# Substitutions in a minibinder against a bacterial cupin

The target was a bacterial cupin domain-containing protein, possibly a single domain of it. Its site combined hydrophobic strand residues with surrounding loops rich in polar side chains and exposed backbone.

Target sequence: MDDQSANSAGSTPSDAQTRQPTIQVTPVGARPSALGAAELFTGTVVVDGMFGPNSHSMGSGALVTFTPGARTAWHAHPVGQILIVTAGQGWIQAWGEERRALHPGDVAWIPPGVKHWHGASATHSMAHIAIQELRDGTAAQWMEHVNDGQYAA

Starting minibinder, 78 residues: RRIVFESGTVLDLDDEDLTPAELQNYMMLAQFDKAVAEVRARKAGGDEEARRRHEARAEELARIFARLLRRLRELLRR

Backbone model:
Amino acid sequence: MDDQSANSAGSTPSDAQTRQPTIQVTPVGARPSALGAAELFTGTVVVDGMFGPNSHSMGSGALVTFTPGARTAWHAHPVGQILIVTAGQGWIQAWGEERRALHPGDVAWIPPGVKHWHGASATHSMAHIAIQELRDGTAAQWMEHVNDGQYAA
Amino acid sequence: RRIVFESGTVLDLDDEDLTPAELQNYMMLAQFDKAVAEVRARKAGGDEEARRRHEARAEELARIFARLLRRLRELLRR
Repeated sequence: MDDQSANSAGSTPSDAQTRQPTIQVTPVGARPSALGAAELFTGTVVVDGMFGPNSHSMGSGALVTFTPGARTAWHAHPVGQILIVTAGQGWIQAWGEERRALHPGDVAWIPPGVKHWHGASATHSMAHIAIQELRDGTAAQWMEHVNDGQYAA
Repeated sequence: RRIVFESGTVLDLDDEDLTPAELQNYMMLAQFDKAVAEVRARKAGGDEEARRRHEARAEELARIFARLLRRLRELLRR
């Protein structure tokens, strides 16, 4: 409990000394959408921030929507990443492995340091929530774009 | 002081009334723009002035992120 220096001999502390944490609700649509930067994505990608770090967590979350054929660059997360697919049809691939399909309701855990990409299929859009933690101000190490040959493999 | 993100969003660092949600959003923008600057630095090739400019931008965004995080933590301490 936060305690301000108050004179206990004559006054009751005011509202500043006994605050209770409150539930914070950010309504759908309260934050503007942003286009994904061409340095980090191929194709058209929309990023909607959902939550970010606070005093108790360095976690962050965004809803990411990919048009058909759009995808991230190759990248890794120093603390790992969770993807929760909400719509459409997509792919995820770790470097050196076969790509794997993503469908609504799927949950992917990408372990720390795994070089990977994810995005929509060639024919359908895909949306997922991405949840990751920031370490030393960094959520991801971004690498080269996924070229069309890699994407199709 | 004004920071313009790649999205066109503007942050006034002197705005003392930013809410926790706004601070978190600006922190996310700073992280994305830092990543963009780092990629641009790697792609600068032999253009050393461009590389240094992009590296300086990435460092600036890291400092902005740290400042926003400190402000957020102060607000959430109650």

Binder helix 1 lay across the target's Val47, Leu40 and Glu39, while helix 2 ran beside the target's Asn54 and Ser55. All structures were predicted, and every binding change was a model's assessment of them, not a measurement. Each round was built on and compared with the working design, the best so far.

## Round 1: T9N

Binder Thr9, in strand 2, had no consistent contact with the target. Changing it to asparagine gave a predicted gain, and T9N was carried forward. Asn9 only grazed target Pro32, too little to explain the improvement.

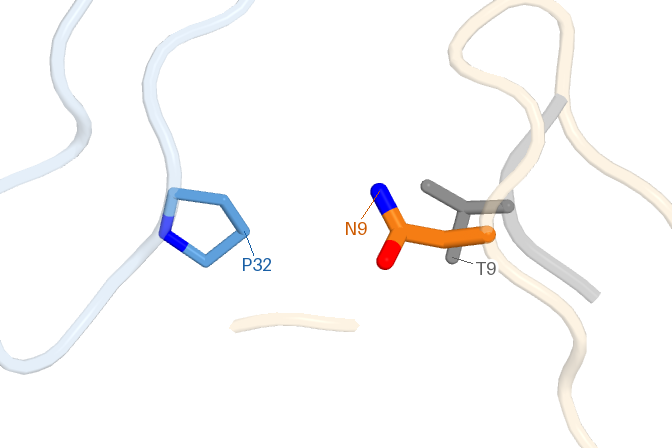
T9N near target Pro32, with the old side chain gray, the new one orange and target residues blue. Only one of the repeated predictions is pictured each time, with dashes for its possible hydrogen bonds; the description keeps to bonds found in a majority of the models.

## Round 2: A21H, Q24Y and R42Y

In binder helix 1, Ala21 brushed target Thr26 and Arg31, Gln24 hydrogen-bonded to the backbone of target Gly52 and Pro53, and Arg42 to that of target Trp142. The predicted loss was large. The variant could not be placed reliably, so its contacts were unknown. Bulky rings may have crowded the interface or disrupted those bonds, but no single substitution could be blamed.

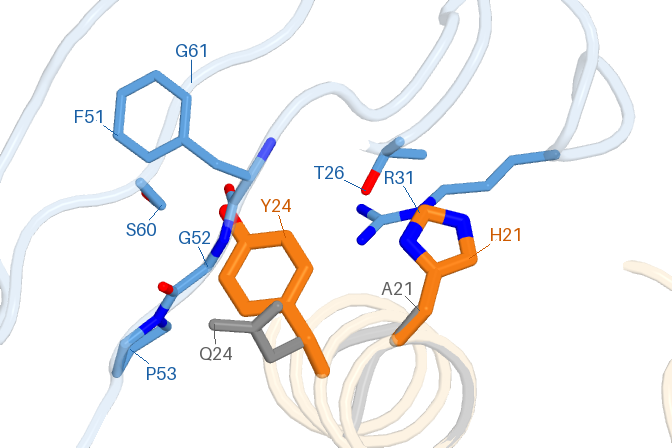
Q24Y and A21H, overlaid on the earlier design's pose, near target Thr26, Arg31, Gly52 and Pro53.

## Round 3: F32M and L76E

Binder Phe32 in helix 1 rested on target Val47, and Leu76 in helix 2 on target Asn54. The pair produced a large predicted gain, and both entered the working design.

Met32 still met Val47, which binder Met28 now reached too. Glu76 stayed against Asn54 and added hydrogen bonds to the side chain and backbone of target Ser55. Flexible methionine may have fitted the strand better, and a carboxylate suits a polar loop, but their contributions were not separated.

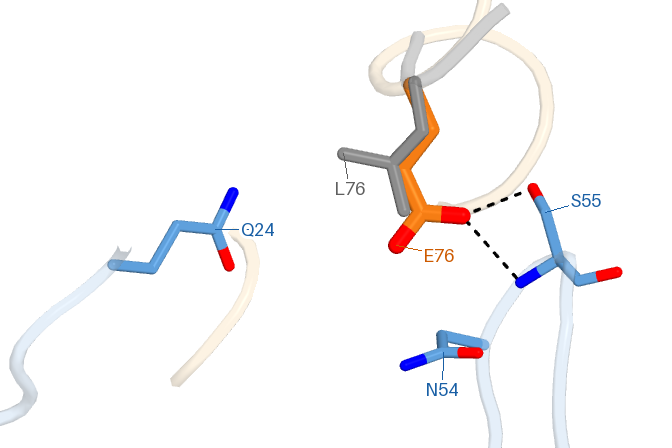
L76E beside target Gln24, Asn54 and Ser55.

## Round 4: M27Y, V39K and L69H

Binder Met27 lay against target Pro53, Val39 against target Glu39, and Leu69 against target Pro53, Asn54 and Met58. A large predicted loss followed.

Tyr27 added target Leu134, and Lys39 hydrogen-bonded to the backbone of target Glu39 and Met143, but His69 retained only Pro53. Binder Phe65 and Leu72 also lost packing, so a loosened helix 2 may have outweighed the new contacts.

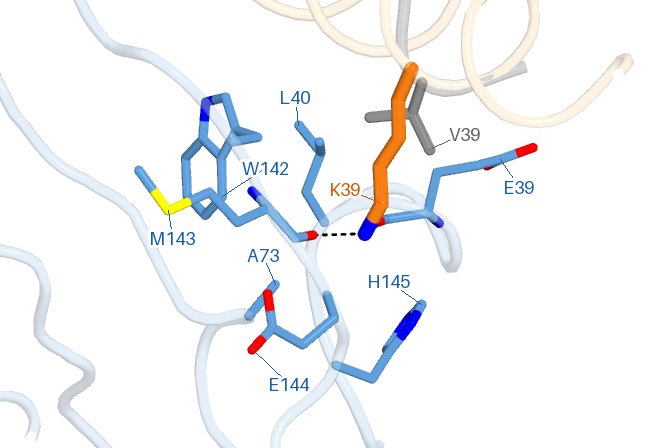
V39K among target Glu39, Leu40, Trp142 and Met143.

## Round 5: M28A

Binder Met28 reached from helix 1 to Val47 and Gly49 on a target strand. Shortening it brought a predicted loss. Ala28 made no lasting contact, and several other binder contacts lapsed. Glycine leaves a strand's surface open, and a long nonpolar side chain was probably needed to cover it.

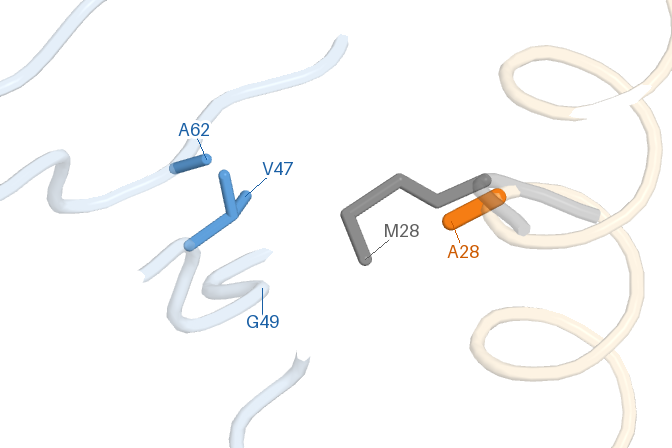
M28A opposite target Val47 and Gly49.

## Round 6: K34I and E76K

Binder Lys34 skimmed target Gly137 and Thr138, while Glu76 lay against target Asn54 and hydrogen-bonded to Ser55. Replacing both caused a large predicted loss.

Ile34 had no steady partner. Lys76 hydrogen-bonded to the target's Gln24 and touched Ser55 without bonding to it. The charge reversal at 76 or the removal of a long polar side chain at 34 could have been responsible.

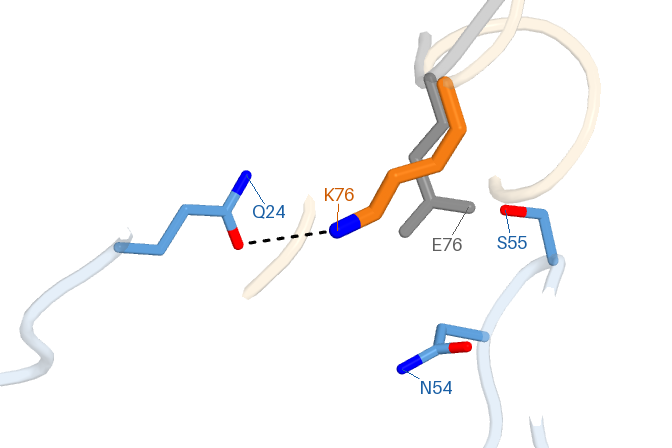
E76K with target Gln24, Asn54 and Ser55.

## Round 7: Q24L

Binder Gln24 sat against target Gly52 and hydrogen-bonded to target Arg31 and the backbone of Gly52 and Pro53. With leucine, the result was a predicted loss. Leu24 packed against target Phe51 and Gly52, but its side chain could not hydrogen-bond. This loop apparently favored an amide, which both donates and accepts, over extra hydrophobic contact.

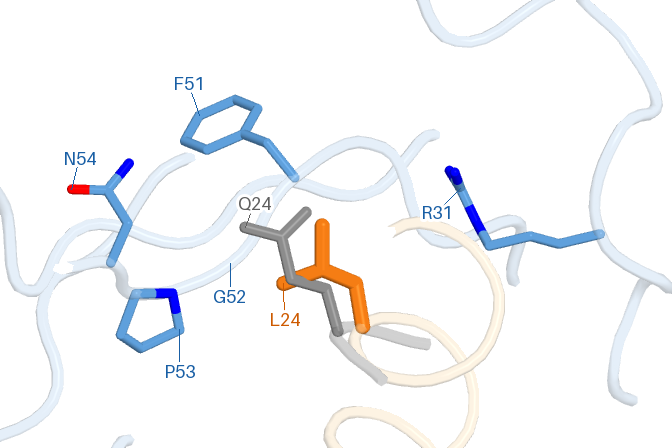
Q24L near target Arg31, Phe51, Gly52 and Pro53.

## Round 8: N25E, M27Y and R73Y

Binder Asn25 touched target Arg31, Met27 touched target Pro53, and Arg73 in helix 2 touched target Ser55. Together the substitutions registered a predicted loss.

Glu25 shifted to target Pro32, Tyr27 added target Leu134, and Tyr73 added target Asn54. Meanwhile binder Met28 left target Val47 and Leu69 left Asn54, suggesting that the new rings may have displaced existing packing.

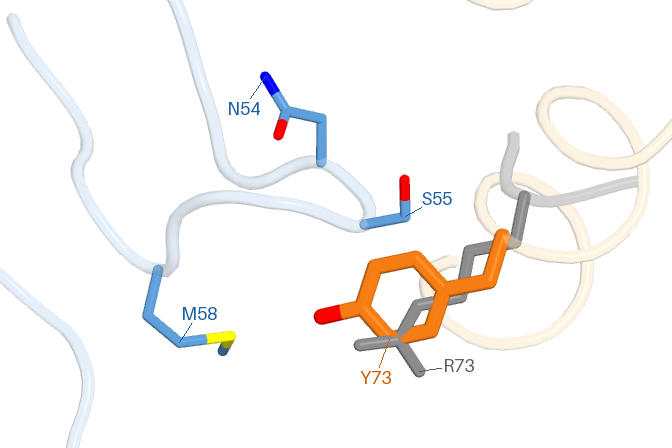
R73Y alongside target Asn54, Ser55 and Met58.

## Round 9: N25F and E76L

Binder Asn25 leaned on target Arg31, and Glu76 engaged target Asn54 and Ser55. Predicted binding was essentially unchanged, so the working design stood.

Phe25 settled on target Pro32, while Leu76 only brushed its loop. New packing, or a new hydrogen bond from binder Arg73 to the Asn54 backbone, may have compensated. Alternatively, the Glu76 bonds mattered less than round 3 suggested.

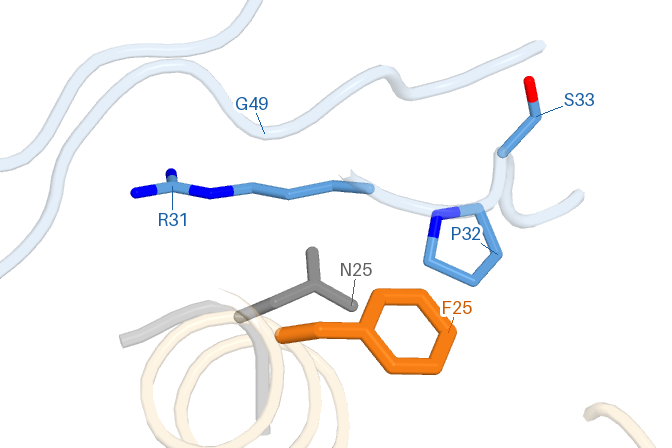
N25F next to target Arg31, Pro32 and Ser33.

## Round 10: N25T, L29F and Q31E

Along binder helix 1, Asn25 contacted target Arg31 and Leu29 grazed target Ala34. Gln31 lay on target Leu134 and hydrogen-bonded to the Gly137 backbone. The combination yielded a predicted gain, and all three were kept.

Thr25 and Phe29 both packed against target Pro32, whose ring offers a good surface for an aromatic side chain. Glu31 moved to target Ala139, touching it and hydrogen-bonding to its backbone, and binder Lys34 bonded to target Thr138. A closer fit at either loop could have supplied the gain.

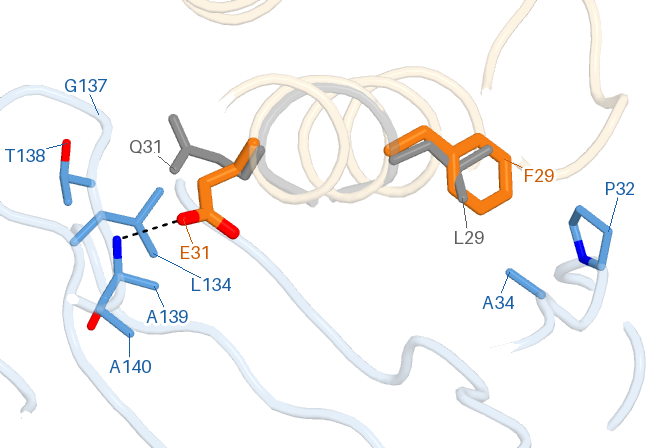
Q31E and L29F with target Pro32, Ala34, Leu134, Gly137 and Ala139.

## Round 11: I3V and P20I

Binder Ile3 in strand 1 had no persistent target contact, and Pro20 in helix 1 lay just within reach of the target's Gln24. The prediction hardly moved, and neither substitution was kept. Val3 and Ile20 remained just as peripheral, which probably explained the indifference.

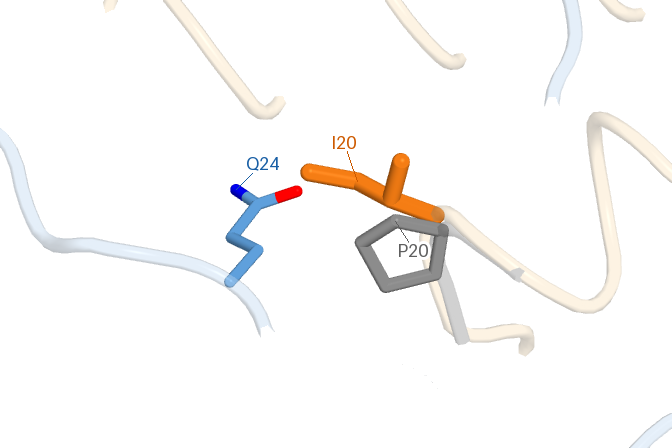
P20I near target Gln24.

## Round 12: V39I and L69Y

Binder Val39 met target Glu39, and Leu69 met target Pro53 and Met58. No clear predicted gain or loss emerged, and the working design stayed.

Ile39 kept its contact, while Tyr69 added packing and a backbone hydrogen bond with target Asn54. Binder Ala35 and Arg40, however, lost packing on target Leu40 and Glu39 respectively, perhaps cancelling the benefit.

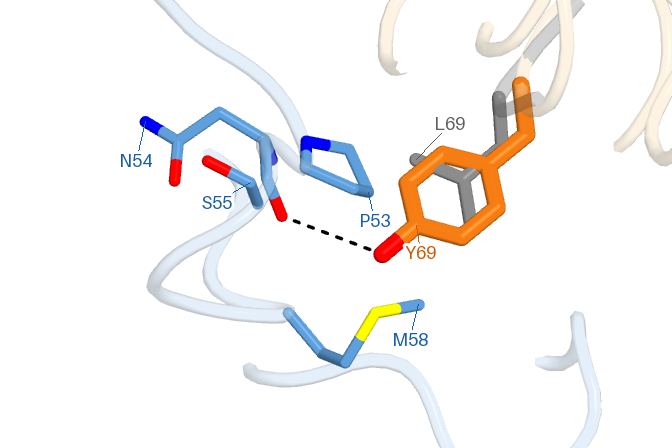
L69Y against target Pro53, Asn54 and Met58.

## Round 13: K34S, V39Y and E76H

Binder Lys34 hydrogen-bonded to target Thr138, Val39 rested on target Glu39, and Glu76 engaged target Asn54 and Ser55. This set incurred a large predicted loss.

Ser34 lost touch with the target, and binder Glu31 stopped packing on target Ala139. Tyr39 extended to target His145, and His76 bonded to target Ser55 and His56. Weaker contact with the Thr138 loop was a plausible cause, although, as in round 6, positions 34 and 76 changed together.

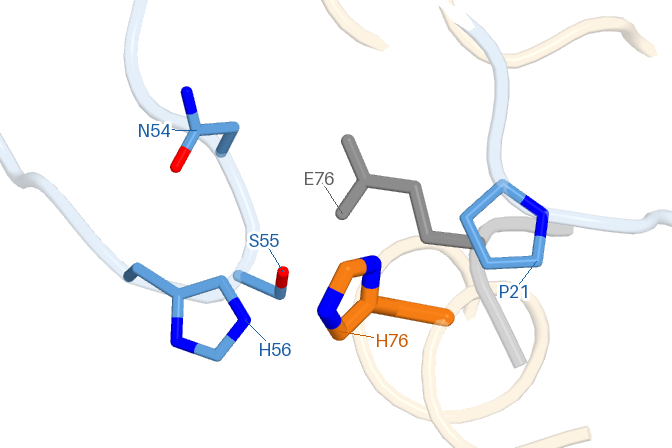
E76H beside target Asn54, Ser55 and His56.

## Round 14: R40Y

Binder Arg40 in helix 1 lay against target Glu39 and formed a salt bridge with it. Tyrosine there led to a predicted loss. Tyr40 still touched and hydrogen-bonded to Glu39, but a neutral hydroxyl was probably a poor replacement for an opposite charge. Binder Met28 also slipped off target Val47.

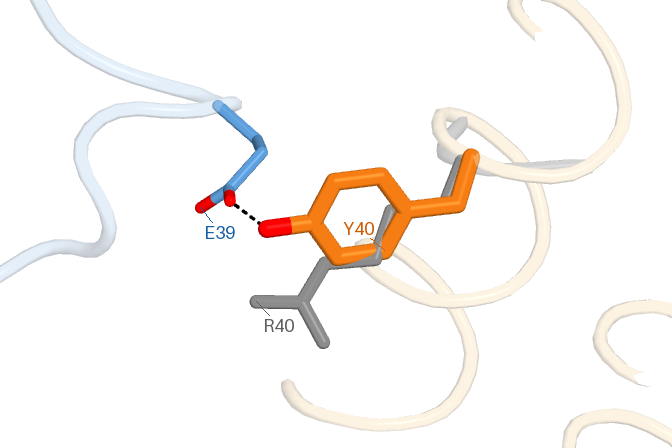
R40Y facing target Glu39.

## Round 15: V39I, L69Y and L72V

Binder Val39 contacted target Glu39, Leu69 contacted target Pro53 and Met58, and Leu72 contacted target Asn54. Predicted binding stayed about level, and nothing was carried forward.

Ile39 and Tyr69 repeated their round 12 contacts, and Val72 still reached Asn54. With the outcome also similar, position 72 appeared to tolerate a shorter side chain.

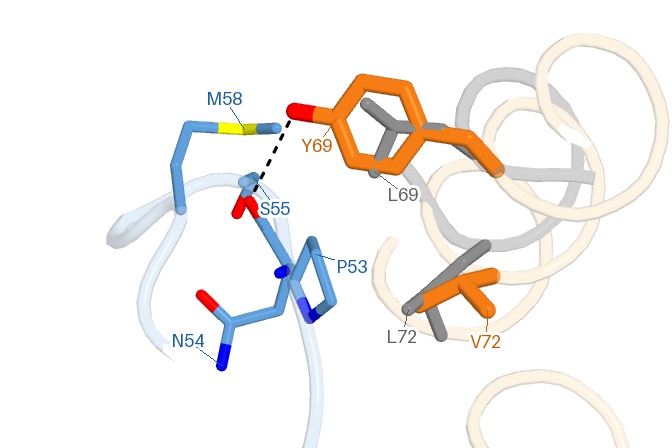
L69Y and L72V by target Pro53, Asn54 and Met58.

## Round 16: V36I, R73H and E76A

Binder Val36 packed against target Glu39 and Leu40, Arg73 against target Ser55, and Glu76 engaged target Asn54 and Ser55. The outcome was a predicted loss.

Ile36 added target Ala37 and His73 kept Ser55, which Ala76 only grazed. Binder Thr25 and Phe29 left target Pro32, and Met28 left target Val47. A shift of helix 1 may have contributed alongside the missing Ser55 bonds.

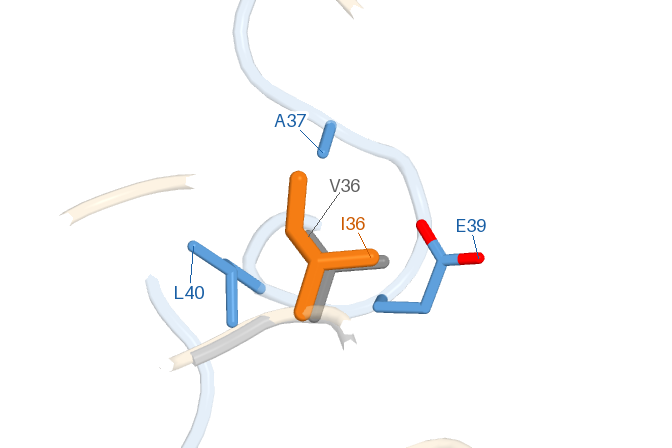
V36I among target Ala37, Glu39 and Leu40.

## The final design

The best design came from round 10 and carried T9N, N25T, L29F, Q31E, F32M and L76E. It showed a large predicted gain over the start, with a confidently modelled interface.

Final sequence: RRIVFESGNVLDLDDEDLTPAELQTYMMFAEMDKAVAEVRARKAGGDEEARRRHEARAEELARIFARLLRRLRELERR

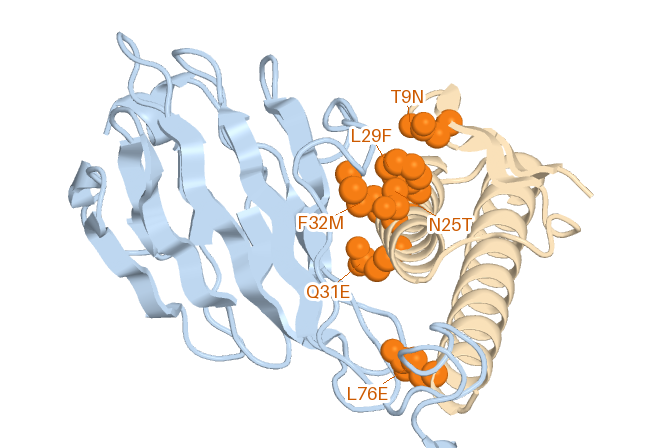
The final complex, with the target pale blue, the binder pale orange and side chains that differ from the start as orange spheres.

## What this target wants

Single substitutions gave the clearest guidance. The predictions favored a hydrogen-bonding amide at binder position 24 for the target's Gly52–Pro53 backbone, a long nonpolar side chain at 28 over target Val47 and Gly49, and a positive charge at 40 opposite target Glu39. Leucine, alanine and tyrosine, respectively, each brought a predicted loss. Asparagine was preferred to threonine at 9, for unclear reasons.

On grouped evidence, the predictions favored binder Met32 on target Val47, Thr25 and Phe29 on target Pro32, and Glu31 and Lys34 along the target's Thr138–Ala139 loop. Helix 2 covered the target's Pro53–Met58 stretch with nonpolar side chains at 69 and 72 and glutamate at 76, although tyrosine at 69, valine at 72 and leucine at 76 were tolerated in combinations.

The predictions disfavored combinations that replaced binder Lys34, put lysine, histidine or alanine at 76, placed tyrosine at 27, or put lysine or tyrosine at 39. Added contacts offered little predicted benefit when established packing was lost elsewhere.